# Editing a Nanobody Against 7,8-Dihydroneopterin Aldolase

The target is bacterial 7,8-dihydroneopterin aldolase, and the binder is a nanobody; both are numbered straight along the chains shown.

Target sequence: MGTIGIKDLKITCIIGIYPAERTTTQTLLLDIEIDYPFSTAVMSEDITQTIDYAKVAEQLTELAVTGRYQLIETLAEHAAQLLFKTYPHIQRLRLDIKKPNALPAATYPYVRLERFPHSY

Starting nanobody: QVQLVESGGGLVQAGGSLKVSCAASGRAFSRYLMAWFRQAPGKEREFVSGINSDGSTNYADSVKGRFTISRDNTKNTVSLQMDSLKPEDTAVYYCAATFSFGTVTTKEELFLYWGQGTQVTVSS

Predicted starting complex, target first:
């Protein structure tokens, strides 16, 4: 079992419930950790048996930009569903979504989601 | 959670018409964005047309004016009427479904559910 990860993936998108947030983009920072069995890919050097973190980043960016979400919880749940559908061999996903400009007295509020195959 | 089954494919002569349909199982059909993609032999799968939950549509440039997408939320079906067919329209046609967005996305990587496809062959 191995882990691939992305830290501080920057996504500029519409996110939030306030009127100004519906018309002005904000930057989210995403941390992604994916656990899956490396053994098949390593034994054969077969890239089709790996999870490509560049494609994960592209897919999540497209989801967030297209979705124009109100709640970061909704984005997190949709992201998890999408990744498990795209990569059925994921054994564990952890996803943090940080919204750095949402709370003036803090560096950022965030949502953390953890999912497993049996979550779906 | 959602199963999609295409039907209506077949052989048709160039200039002819064909209608493909997609039956969806699942409680929330009316809330999904539905789309058709196609894949010709040796080519990558490409967006053909989509219809959002609010009825708004999008078409690939190569099919605009010839193809019409529609949905029936009471029968849980989405259909693609294909007119003025050309040999280059030959492909396996796939029905797909995803979250309802504000627009009809053309990006296959955002689609959650896929049918097995139906073959459309346009002879010259």
């Amino acid at each position: 079992m191995g882990t691939i990860g992305i830290k501080d993936l920057k996504i500029t998108c519409i996110i939030g419930i306030y009127p100004a947030e519906r018309t002005t983009t904000q930057t989210l920072l995403l941390d992604i950790e994916i656990d899956y069995p490396f053994s098949t890919a390593v034994m054969s050097e077969d890239i089709t048996q790996t999870i490509d973190y560049a494609k994960v980043a592209e897919q999540l960016t497209e989801l967030a930009v297209t979705g124009r979400y109100q709640l970061i919880e909704t984005l997190a749940e949709h992201a998890a569903q999408l990744l498990f559908k795209t990569y059925p061999h994921i054994q564990r996903l952890r996803l943090d979504i940080k919204k750095p400009n949402a709370l003036p007295a803090a560096t950022y509020p965030y949502v953390r989601l953890e999912r497993f195959p049996h979550s779906y | 959670q959602v199963q999609l089954v295409e039907s209506g494919g077949g052989l048709v002569q160039a200039g002819g018409s064909l209608k493909v349909s997609c039956a969806a199982s699942g409680r929330a059909f009316s809330r999904y964005l539905m789309a058709w993609f196609r894949q010709a032999p040796g080519k990558e799968r490409e967006f053909v047309s989509g219809i959002n939950s609010d009825g708004s549509t999008n078409y690939a440039d190569s099919v605009k004016g010839r193809f019409t997408i529609s949905r029936d939320n009471t029968k849980n079906t989405v259909s693609l009427q294909m007119d003025s067919l050309k040999p280059e329209d030959t492909a396996v046609y796939y029905c797909a479904a995803t979250f309802s967005f504000g627009t009809v996305t053309t990006k296959e990587e955002l689609f959650l559910y896929w049918g097995q496809g139906t073959q459309v062959t346009v002879s010259s």

The structures here are computed, and every effect reported rests on an interface score from a structure prediction model, not on a laboratory measurement.

## 1. T103I

T103 sits in CDR3, the nanobody's third binding loop, and has no steady contact with the target in the starting design. The edit swaps a small polar side chain for a larger, greasy one. Does T103I help or hurt?

Prediction: Hurts, and by a large margin. The model no longer settles on a reliable pose, so there are no new contacts to read, and the old ones don't explain the drop. The starting design remains the working design.

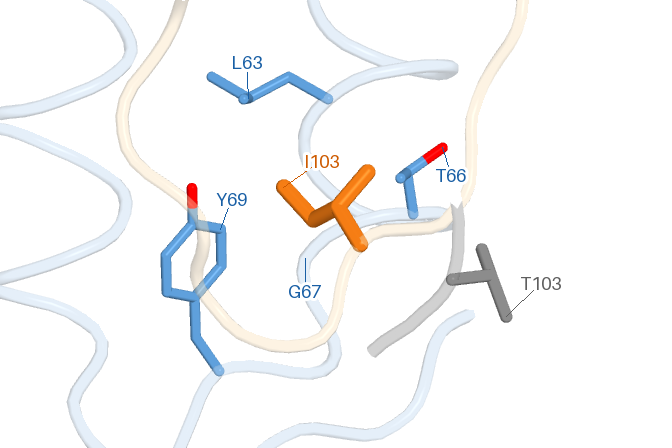
T103I laid onto the earlier design's pose, near target residues L63, T66, G67 and Y69; the old side chain is gray, the new one orange and the target blue. The close-ups each come from a single predicted structure, whose polar contacts are dashed; the text counts only contacts that most of the models share.

## 2. G102S with L110F

Both edits are in CDR3. G102 makes no steady contact, while L110 rests against the target's E62, L63 and T66. Does this pair do anything to binding at all?

Prediction: Yes, it weakens it. The setback is plain, though the contacts look busy. S102's side chain hydrogen-bonds to the backbone of the target's G67, F110 keeps L110's contacts and adds L82, and the binder's K107 forms a salt bridge with E62. L112 also gains a backbone hydrogen bond to K85. Against that, E109 loses its backbone hydrogen bond to Q59, and Y113 leaves K85. Those losses may outweigh the gains, but the two edits can't be separated. Neither is kept.

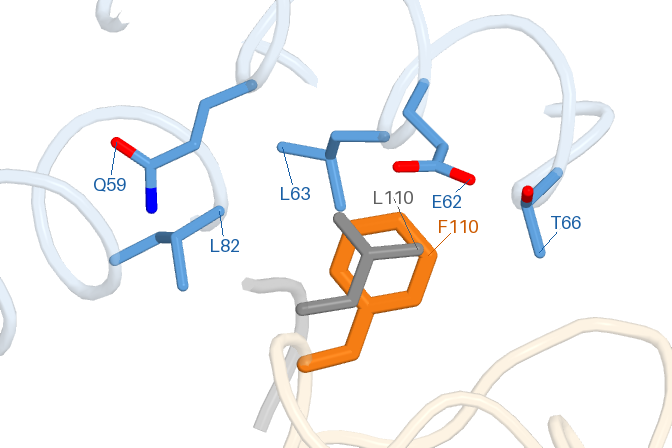
L110F beside target residues Q59, E62, L63, T66 and L82.

## 3. F99T with K107R

In the working design, F99 in CDR3 lies against the target's L63, H78 and Q81. K107, further along the loop, packs against E62. True or false: F99T and K107R together would cost the binder some of its binding to the target.

Prediction: True, binding is lost, and heavily. No trustworthy pose comes back. K107R keeps the positive charge, whereas F99T gives up a large aromatic surface for a small, polar side chain. That makes F99T the likelier culprit, though the pair was only tried together. The working design is unchanged.

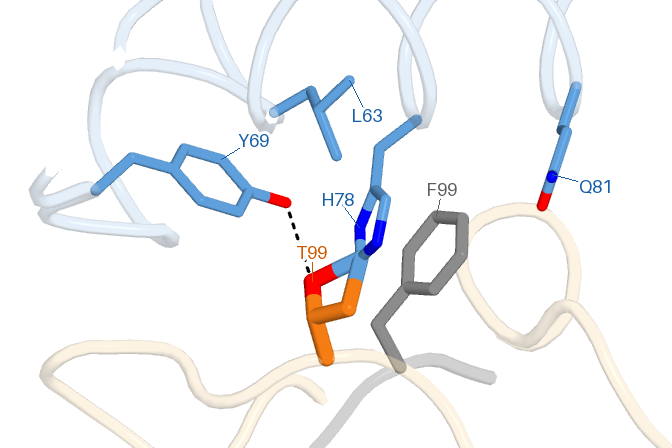
F99T near target residues L63, Y69, H78 and Q81.

## 4. F99W with F101H

This candidate changes two CDR3 phenylalanines. F99 again starts against the target's L63, H78 and Q81, and F101 against L63, T66 and G67. One edit enlarges the aromatic ring; the other exchanges it for a more polar one. Does the pair strengthen how the binder holds onto the target?

Prediction: No, binding gets much weaker. The model can't place the loop with confidence. Histidine's polarity may suit the contact with L63 poorly, but W99 could equally be at fault. Both phenylalanines stay.

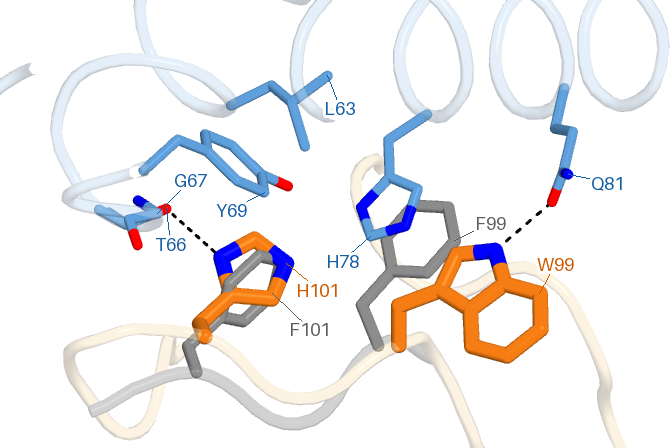
F99W and F101H near target residues L63, T66, G67, Y69, H78 and Q81.

## 5. F111R

F111 is a CDR3 residue at the edge of the contact, only grazing the target's L82. This single edit puts a long, positively charged side chain in its place. Is F111R harmful or helpful to the complex with the target?

Prediction: Harmful, to a large degree. The predicted pose loses its reliability. Because the edit stands alone, the drop belongs to it, even though F111 touches so little. One possible reason is that a charge is unwelcome where a greasy side chain sat beside a leucine. F111 is retained.

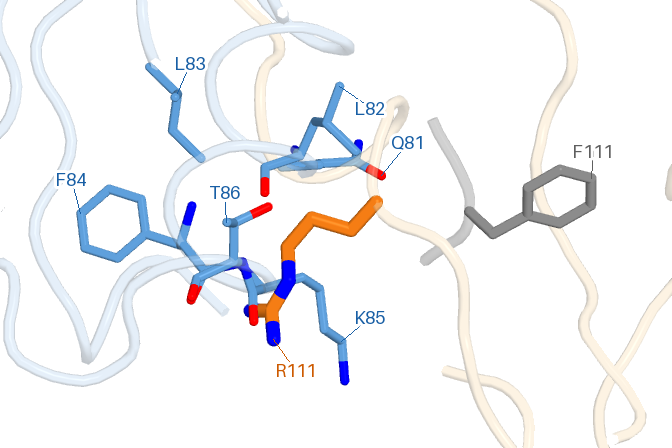
F111R laid onto the earlier design's pose, near target residues Q81, L82, L83, F84, K85 and T86.

## 6. F99L with F101N

The same two phenylalanines change again: F99, set against the target's L63, H78 and Q81, and F101, set against L63, T66 and G67. Leucine keeps position 99 greasy but not aromatic, while asparagine makes position 101 polar. Does this variant weaken or strengthen the association of the binder with the target?

Prediction: Weakens it, severely. Again there is no dependable pose. Asparagine offers little greasy surface to L63, a plausible part of the problem, but the share due to F99L is unknown. The working design stands.

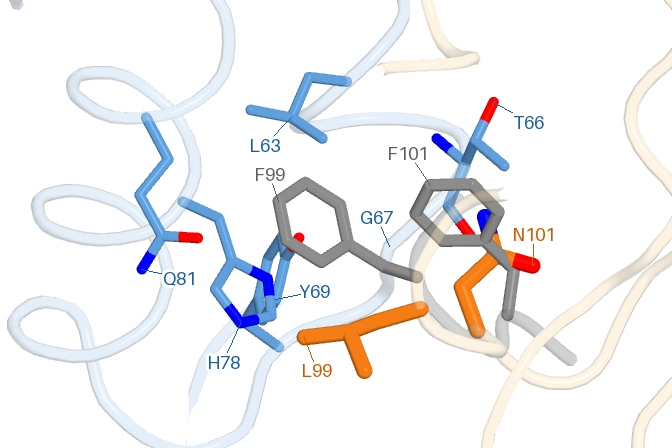
F99L and F101N laid onto the earlier design's pose, near target residues L63, T66, G67, Y69, H78 and Q81.

## 7. L110S with F111E

Next come two neighbors in CDR3. L110 covers the target's E62, L63 and T66, and F111 brushes L82. Both edits replace greasy side chains with polar ones, the second negatively charged. Does the pair help or hurt?

Prediction: Hurts, by a wide margin, with no pose firm enough to interpret. Losing two greasy side chains at once probably strips the loop of nonpolar contact, though the pair can't say which loss matters more. Neither edit is carried forward.

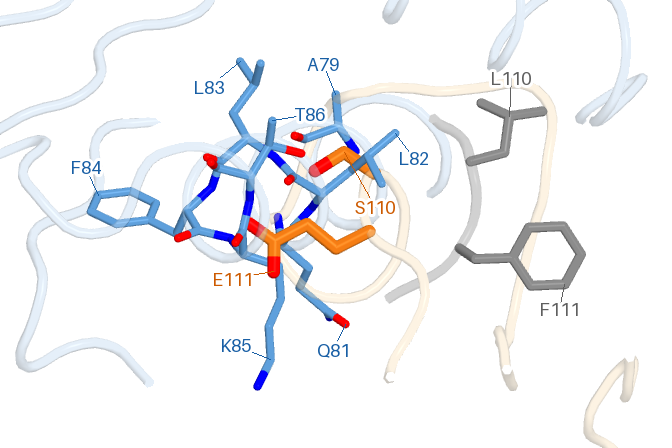
L110S and F111E laid onto the earlier design's pose, near target residues A79, Q81, L82, L83, F84, K85 and T86.

## 8. F101S with L110W

F101 still meets the target's L63, T66 and G67, and L110 still meets E62, L63 and T66. Here the first becomes small and polar, the second large and aromatic. Does this candidate do anything to binding at all?

Prediction: Yes, it weakens it, and strongly. This time there is a pose to inspect, and it has shifted. S101 now touches the target's G67 and Y69. W110 keeps L110's contacts, reaches L82 and makes a backbone hydrogen bond to H78. T98 also hydrogen-bonds to H78, and G102 pairs backbone to backbone with G67. Meanwhile F99 trades L63 for E77, E109 loses its backbone hydrogen bond to Q59, and L112 lets go of K85. The new contacts seem not to repay the displaced ones. The working design is still the starting one.

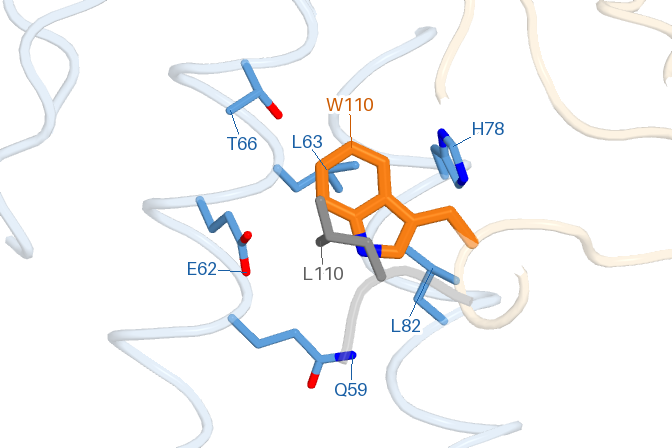
L110W beside target residues Q59, E62, L63, T66, H78 and L82.

## 9. G102A

G102, in CDR3, has no steady contact with the target. The edit adds a single methyl group. True or false: G102A would cost the binder some of its binding to the target.

Prediction: False; it gains binding, by a clear step. A102 makes no steady contact either, so the contacts don't account for the gain. Alanine is less flexible than glycine, which might steady the loop, but that is only a guess. G102A joins the working design.

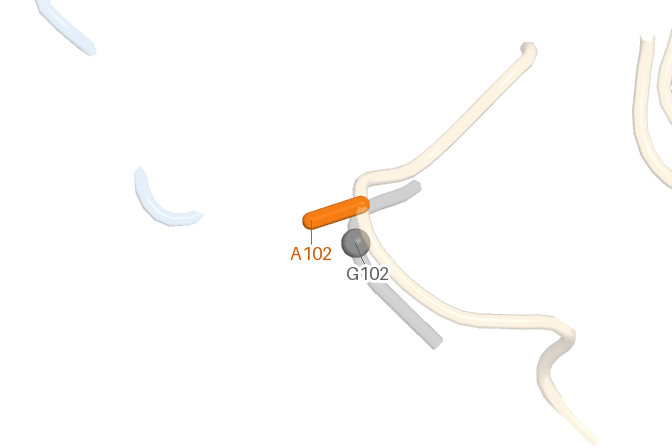
G102A, with no target residue close enough to be drawn.

## 10. N58E with L112F

N58 lies in CDR2, the second binding loop, without a steady target contact. L112, in CDR3, now packs against the target's Q81, L82 and K85. Does N58E with L112F strengthen how the binder holds onto the target?

Prediction: No, binding gets weaker, by a plain amount. E58 finds no steady contact. F112 holds on to L82 and K85 but loses Q81, while E109 moves against E62, another acidic residue. The larger ring may fit less well than leucine, though N58E remains a possible contributor. Both edits are dropped.

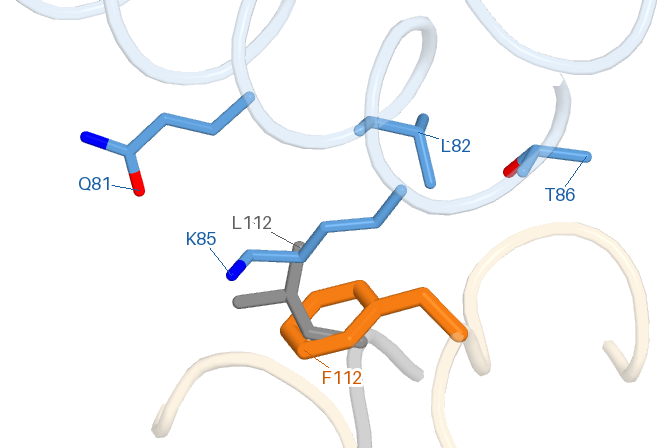
L112F beside target residues Q81, L82, K85 and T86.

## 11. L110G with L112N

Two CDR3 leucines change together. L110 packs against the target's E62, L63 and T66; L112 against Q81, L82 and K85. Glycine removes the side chain, and asparagine makes its position polar. Is this pair harmful or helpful to the complex with the target?

Prediction: Harmful, by a large margin. The interface can no longer be modelled with confidence. The likely reason is lost greasy surface, with the blame shared between the two positions in unknown proportion. G102A remains the only edit carried.

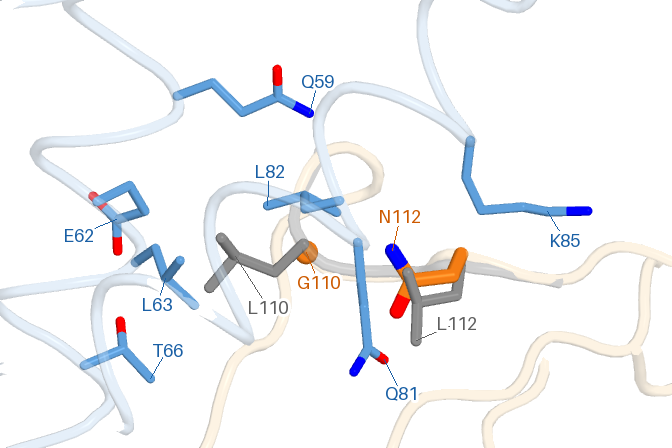
L110G and L112N laid onto the earlier design's pose, near target residues Q59, E62, L63, T66, Q81, L82 and K85.

## 12. F101L with T103I

F101 is in contact with the target's L63, T66 and G67, while T103 has no steady contact. F101L trades an aromatic side chain for a smaller greasy one, and T103I returns, now beside A102. Does this variant weaken or strengthen the association of the binder with the target?

Prediction: Strengthens it, clearly. L101 gives up L63 but keeps T66 and G67. I103 packs against T66 and R68, and both I103 and A102 pair backbone to backbone with T66. A102 also touches R68. L110 loses T66, and E109 no longer sits close to the like-charged E62. The extra backbone pairing is a plausible source of the gain. T103I failed alone in the starting design, so its value seems to depend on its neighbors. Both edits are kept.

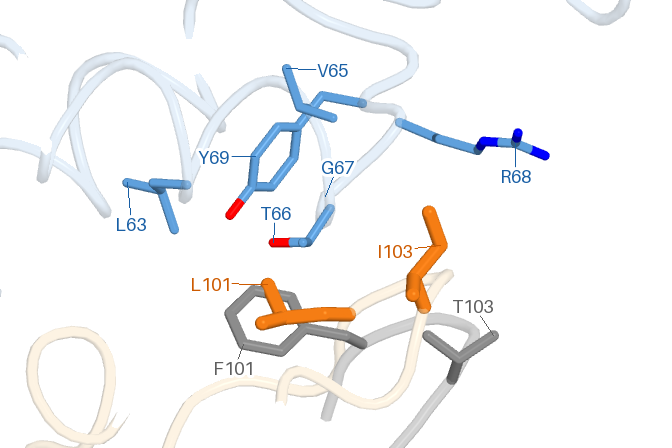
F101L and T103I beside target residues L63, V65, T66, G67, R68 and Y69.

## 13. E109G with L112P

E109, in CDR3, makes a backbone hydrogen bond to the target's Q59. L112 packs against L82 and K85. Does replacing them with glycine and proline help or hurt?

Prediction: Hurts, badly, and no reliable pose survives. Proline is rigid and glycine is flexible, so the pair may disturb the loop's shape, but neither effect can be isolated. The working design keeps E109 and L112.

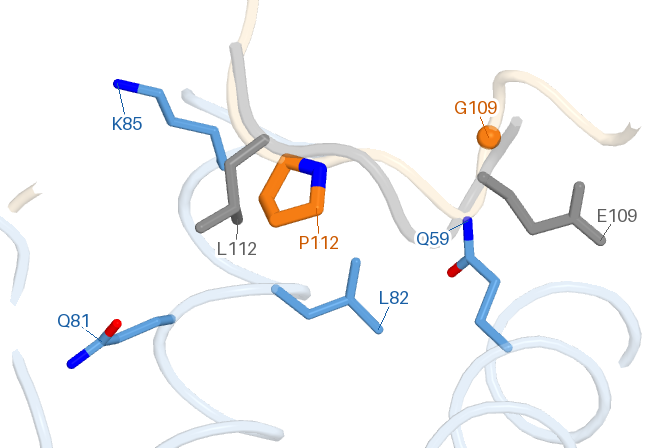
E109G and L112P near target residues Q59, Q81, L82 and K85.

## 14. A28G with L110I

A28 sits in CDR1, the first binding loop, away from any steady target contact. L110 now packs against the target's E62 and L63. L110I keeps the side chain greasy and the same size, but changes its branching. Does this pair do anything to binding at all?

Prediction: Yes, it strengthens it, by a plain margin. I110 keeps E62 and L63 and adds Q59. T105 gains a hydrogen bond to E62, and E109 packs against Q59. G28 still touches nothing steadily. The contacts hint at L110I as the source, but A28G was never tested apart from it. Both join the working design.

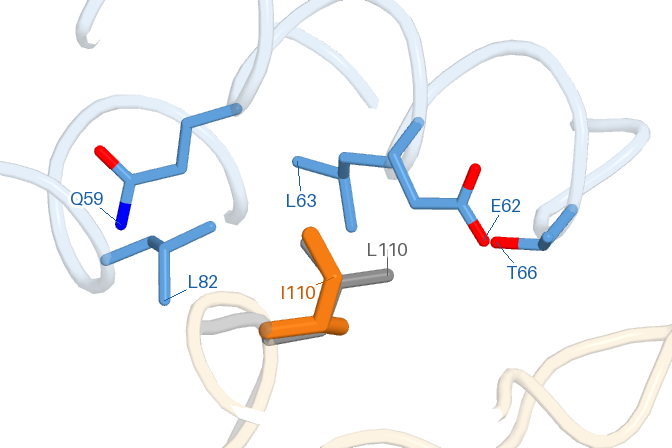
L110I beside target residues Q59, E62, L63, T66 and L82.

## 15. L101I with L112N

L101 rests on the target's T66 and G67, and L112 on L82 and K85. One edit swaps a greasy side chain for another of equal size; the other introduces polarity. True or false: this pair would cost the binder some of its binding to the target.

Prediction: True, binding is lost, and the fall is large. The model offers no pose it can stand behind. L112N is the more drastic chemical change, since asparagine is a poor partner for L82, but L101I isn't cleared. Both leucines remain.

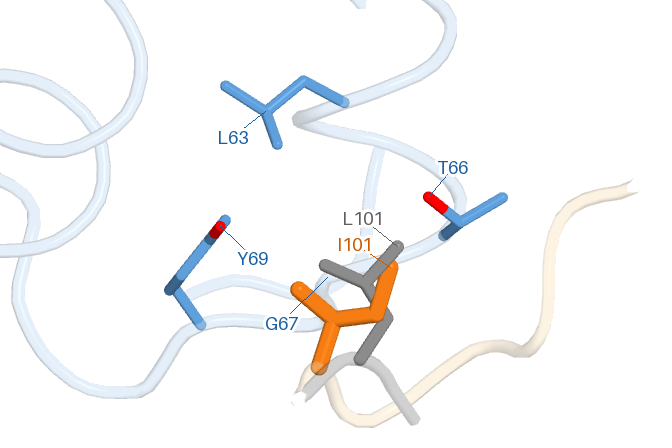
L101I laid onto the earlier design's pose, near target residues L63, T66, G67 and Y69.

## 16. A102V with L112A

A102 now pairs backbone to backbone with the target's T66 and packs against R68. L112 covers L82 and K85. Valine adds bulk at one position, and alanine removes it at the other. Does the pair strengthen how the binder holds onto the target?

Prediction: No, binding gets far weaker, with the pose too uncertain to read. Alanine leaves less greasy surface for L82, which may explain part of the loss; V102 could be crowding the loop as well. The working design doesn't change.

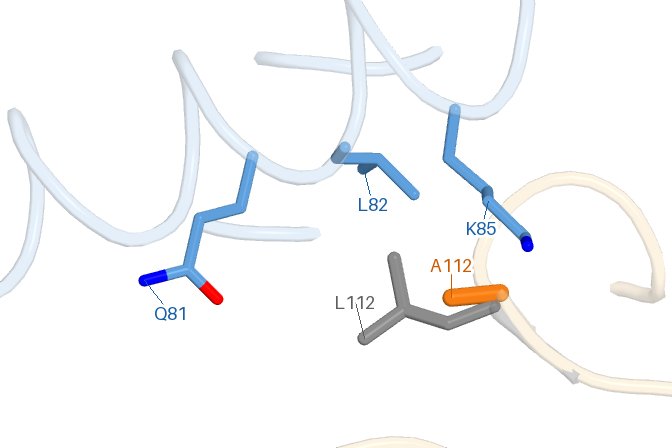
L112A laid onto the earlier design's pose, near target residues Q81, L82 and K85.

## 17. F99Q with L112N

F99 still lies against the target's L63, H78 and Q81, and L112 against L82 and K85. Both edits replace greasy side chains with polar amides. Is the pair harmful or helpful to the complex with the target?

Prediction: Harmful, again by a large margin, with no confident placement. Taking greasy surface from both sites is the likely reason, though their shares can't be divided. Neither edit is kept.

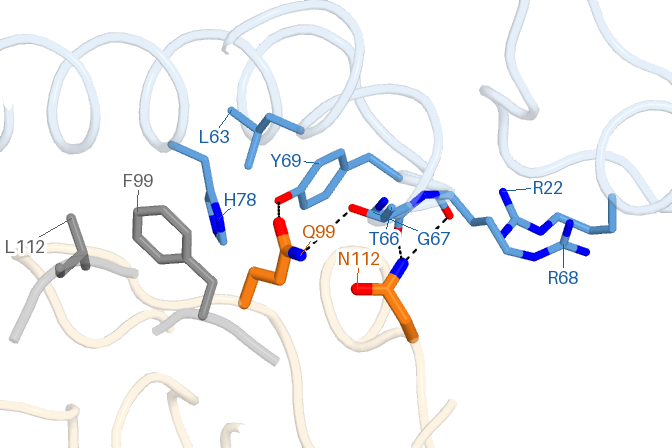
F99Q and L112N near target residues R22, L63, T66, G67, R68, Y69 and H78.

## The final design

The best design overall is the one reached with A28G and L110I, which also carries G102A, F101L and T103I. It is predicted to be far better than the starting nanobody.

Final nanobody: QVQLVESGGGLVQAGGSLKVSCAASGRGFSRYLMAWFRQAPGKEREFVSGINSDGSTNYADSVKGRFTISRDNTKNTVSLQMDSLKPEDTAVYYCAATFSLAIVTTKEEIFLYWGQGTQVTVSS

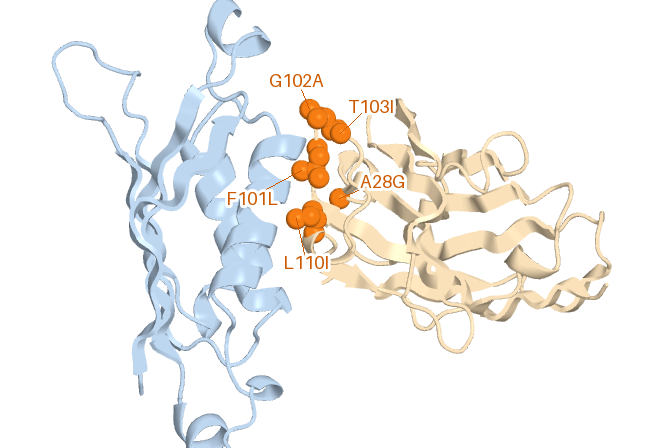
The whole final complex, with the target pale blue, the binder pale orange and the side chains that differ from the start shown as orange spheres.

## What this target wants from a binder

The predictions favor a CDR3 that lays greasy side chains along the target's helices and holds the neighboring loop through its backbone. Position 99 favors phenylalanine, against L63, H78 and Q81: tryptophan, leucine, threonine and glutamine all came with large losses, though always beside another edit. Position 101 favors a greasy side chain near T66 and G67. Leucine arrived in a winning pair, while candidates with histidine, asparagine or serine fell far behind.

Positions 102 and 103 work as a unit. Alanine at 102 helps by itself, and isoleucine at 103 appears useful only in the right surroundings, where both pair with T66's backbone. Position 110 favors a mid-sized greasy side chain against E62 and L63. Isoleucine came with a gain, whereas candidates with glycine, serine, phenylalanine or tryptophan lost ground. Leucine at 112, against L82 and K85, was never bettered, though every replacement had a partner.

Around these, T105 and K107 offer E62 a hydrogen bond and a positive charge nearby, and E109 reaches Q59 through its backbone. What to avoid is polarity or charge in the greasy stretch. F111R is the cleanest warning, since it failed alone at a position that hardly meets the target. A second warning is to judge by more than contact tallies: some losing candidates gained hydrogen bonds while giving up contacts elsewhere.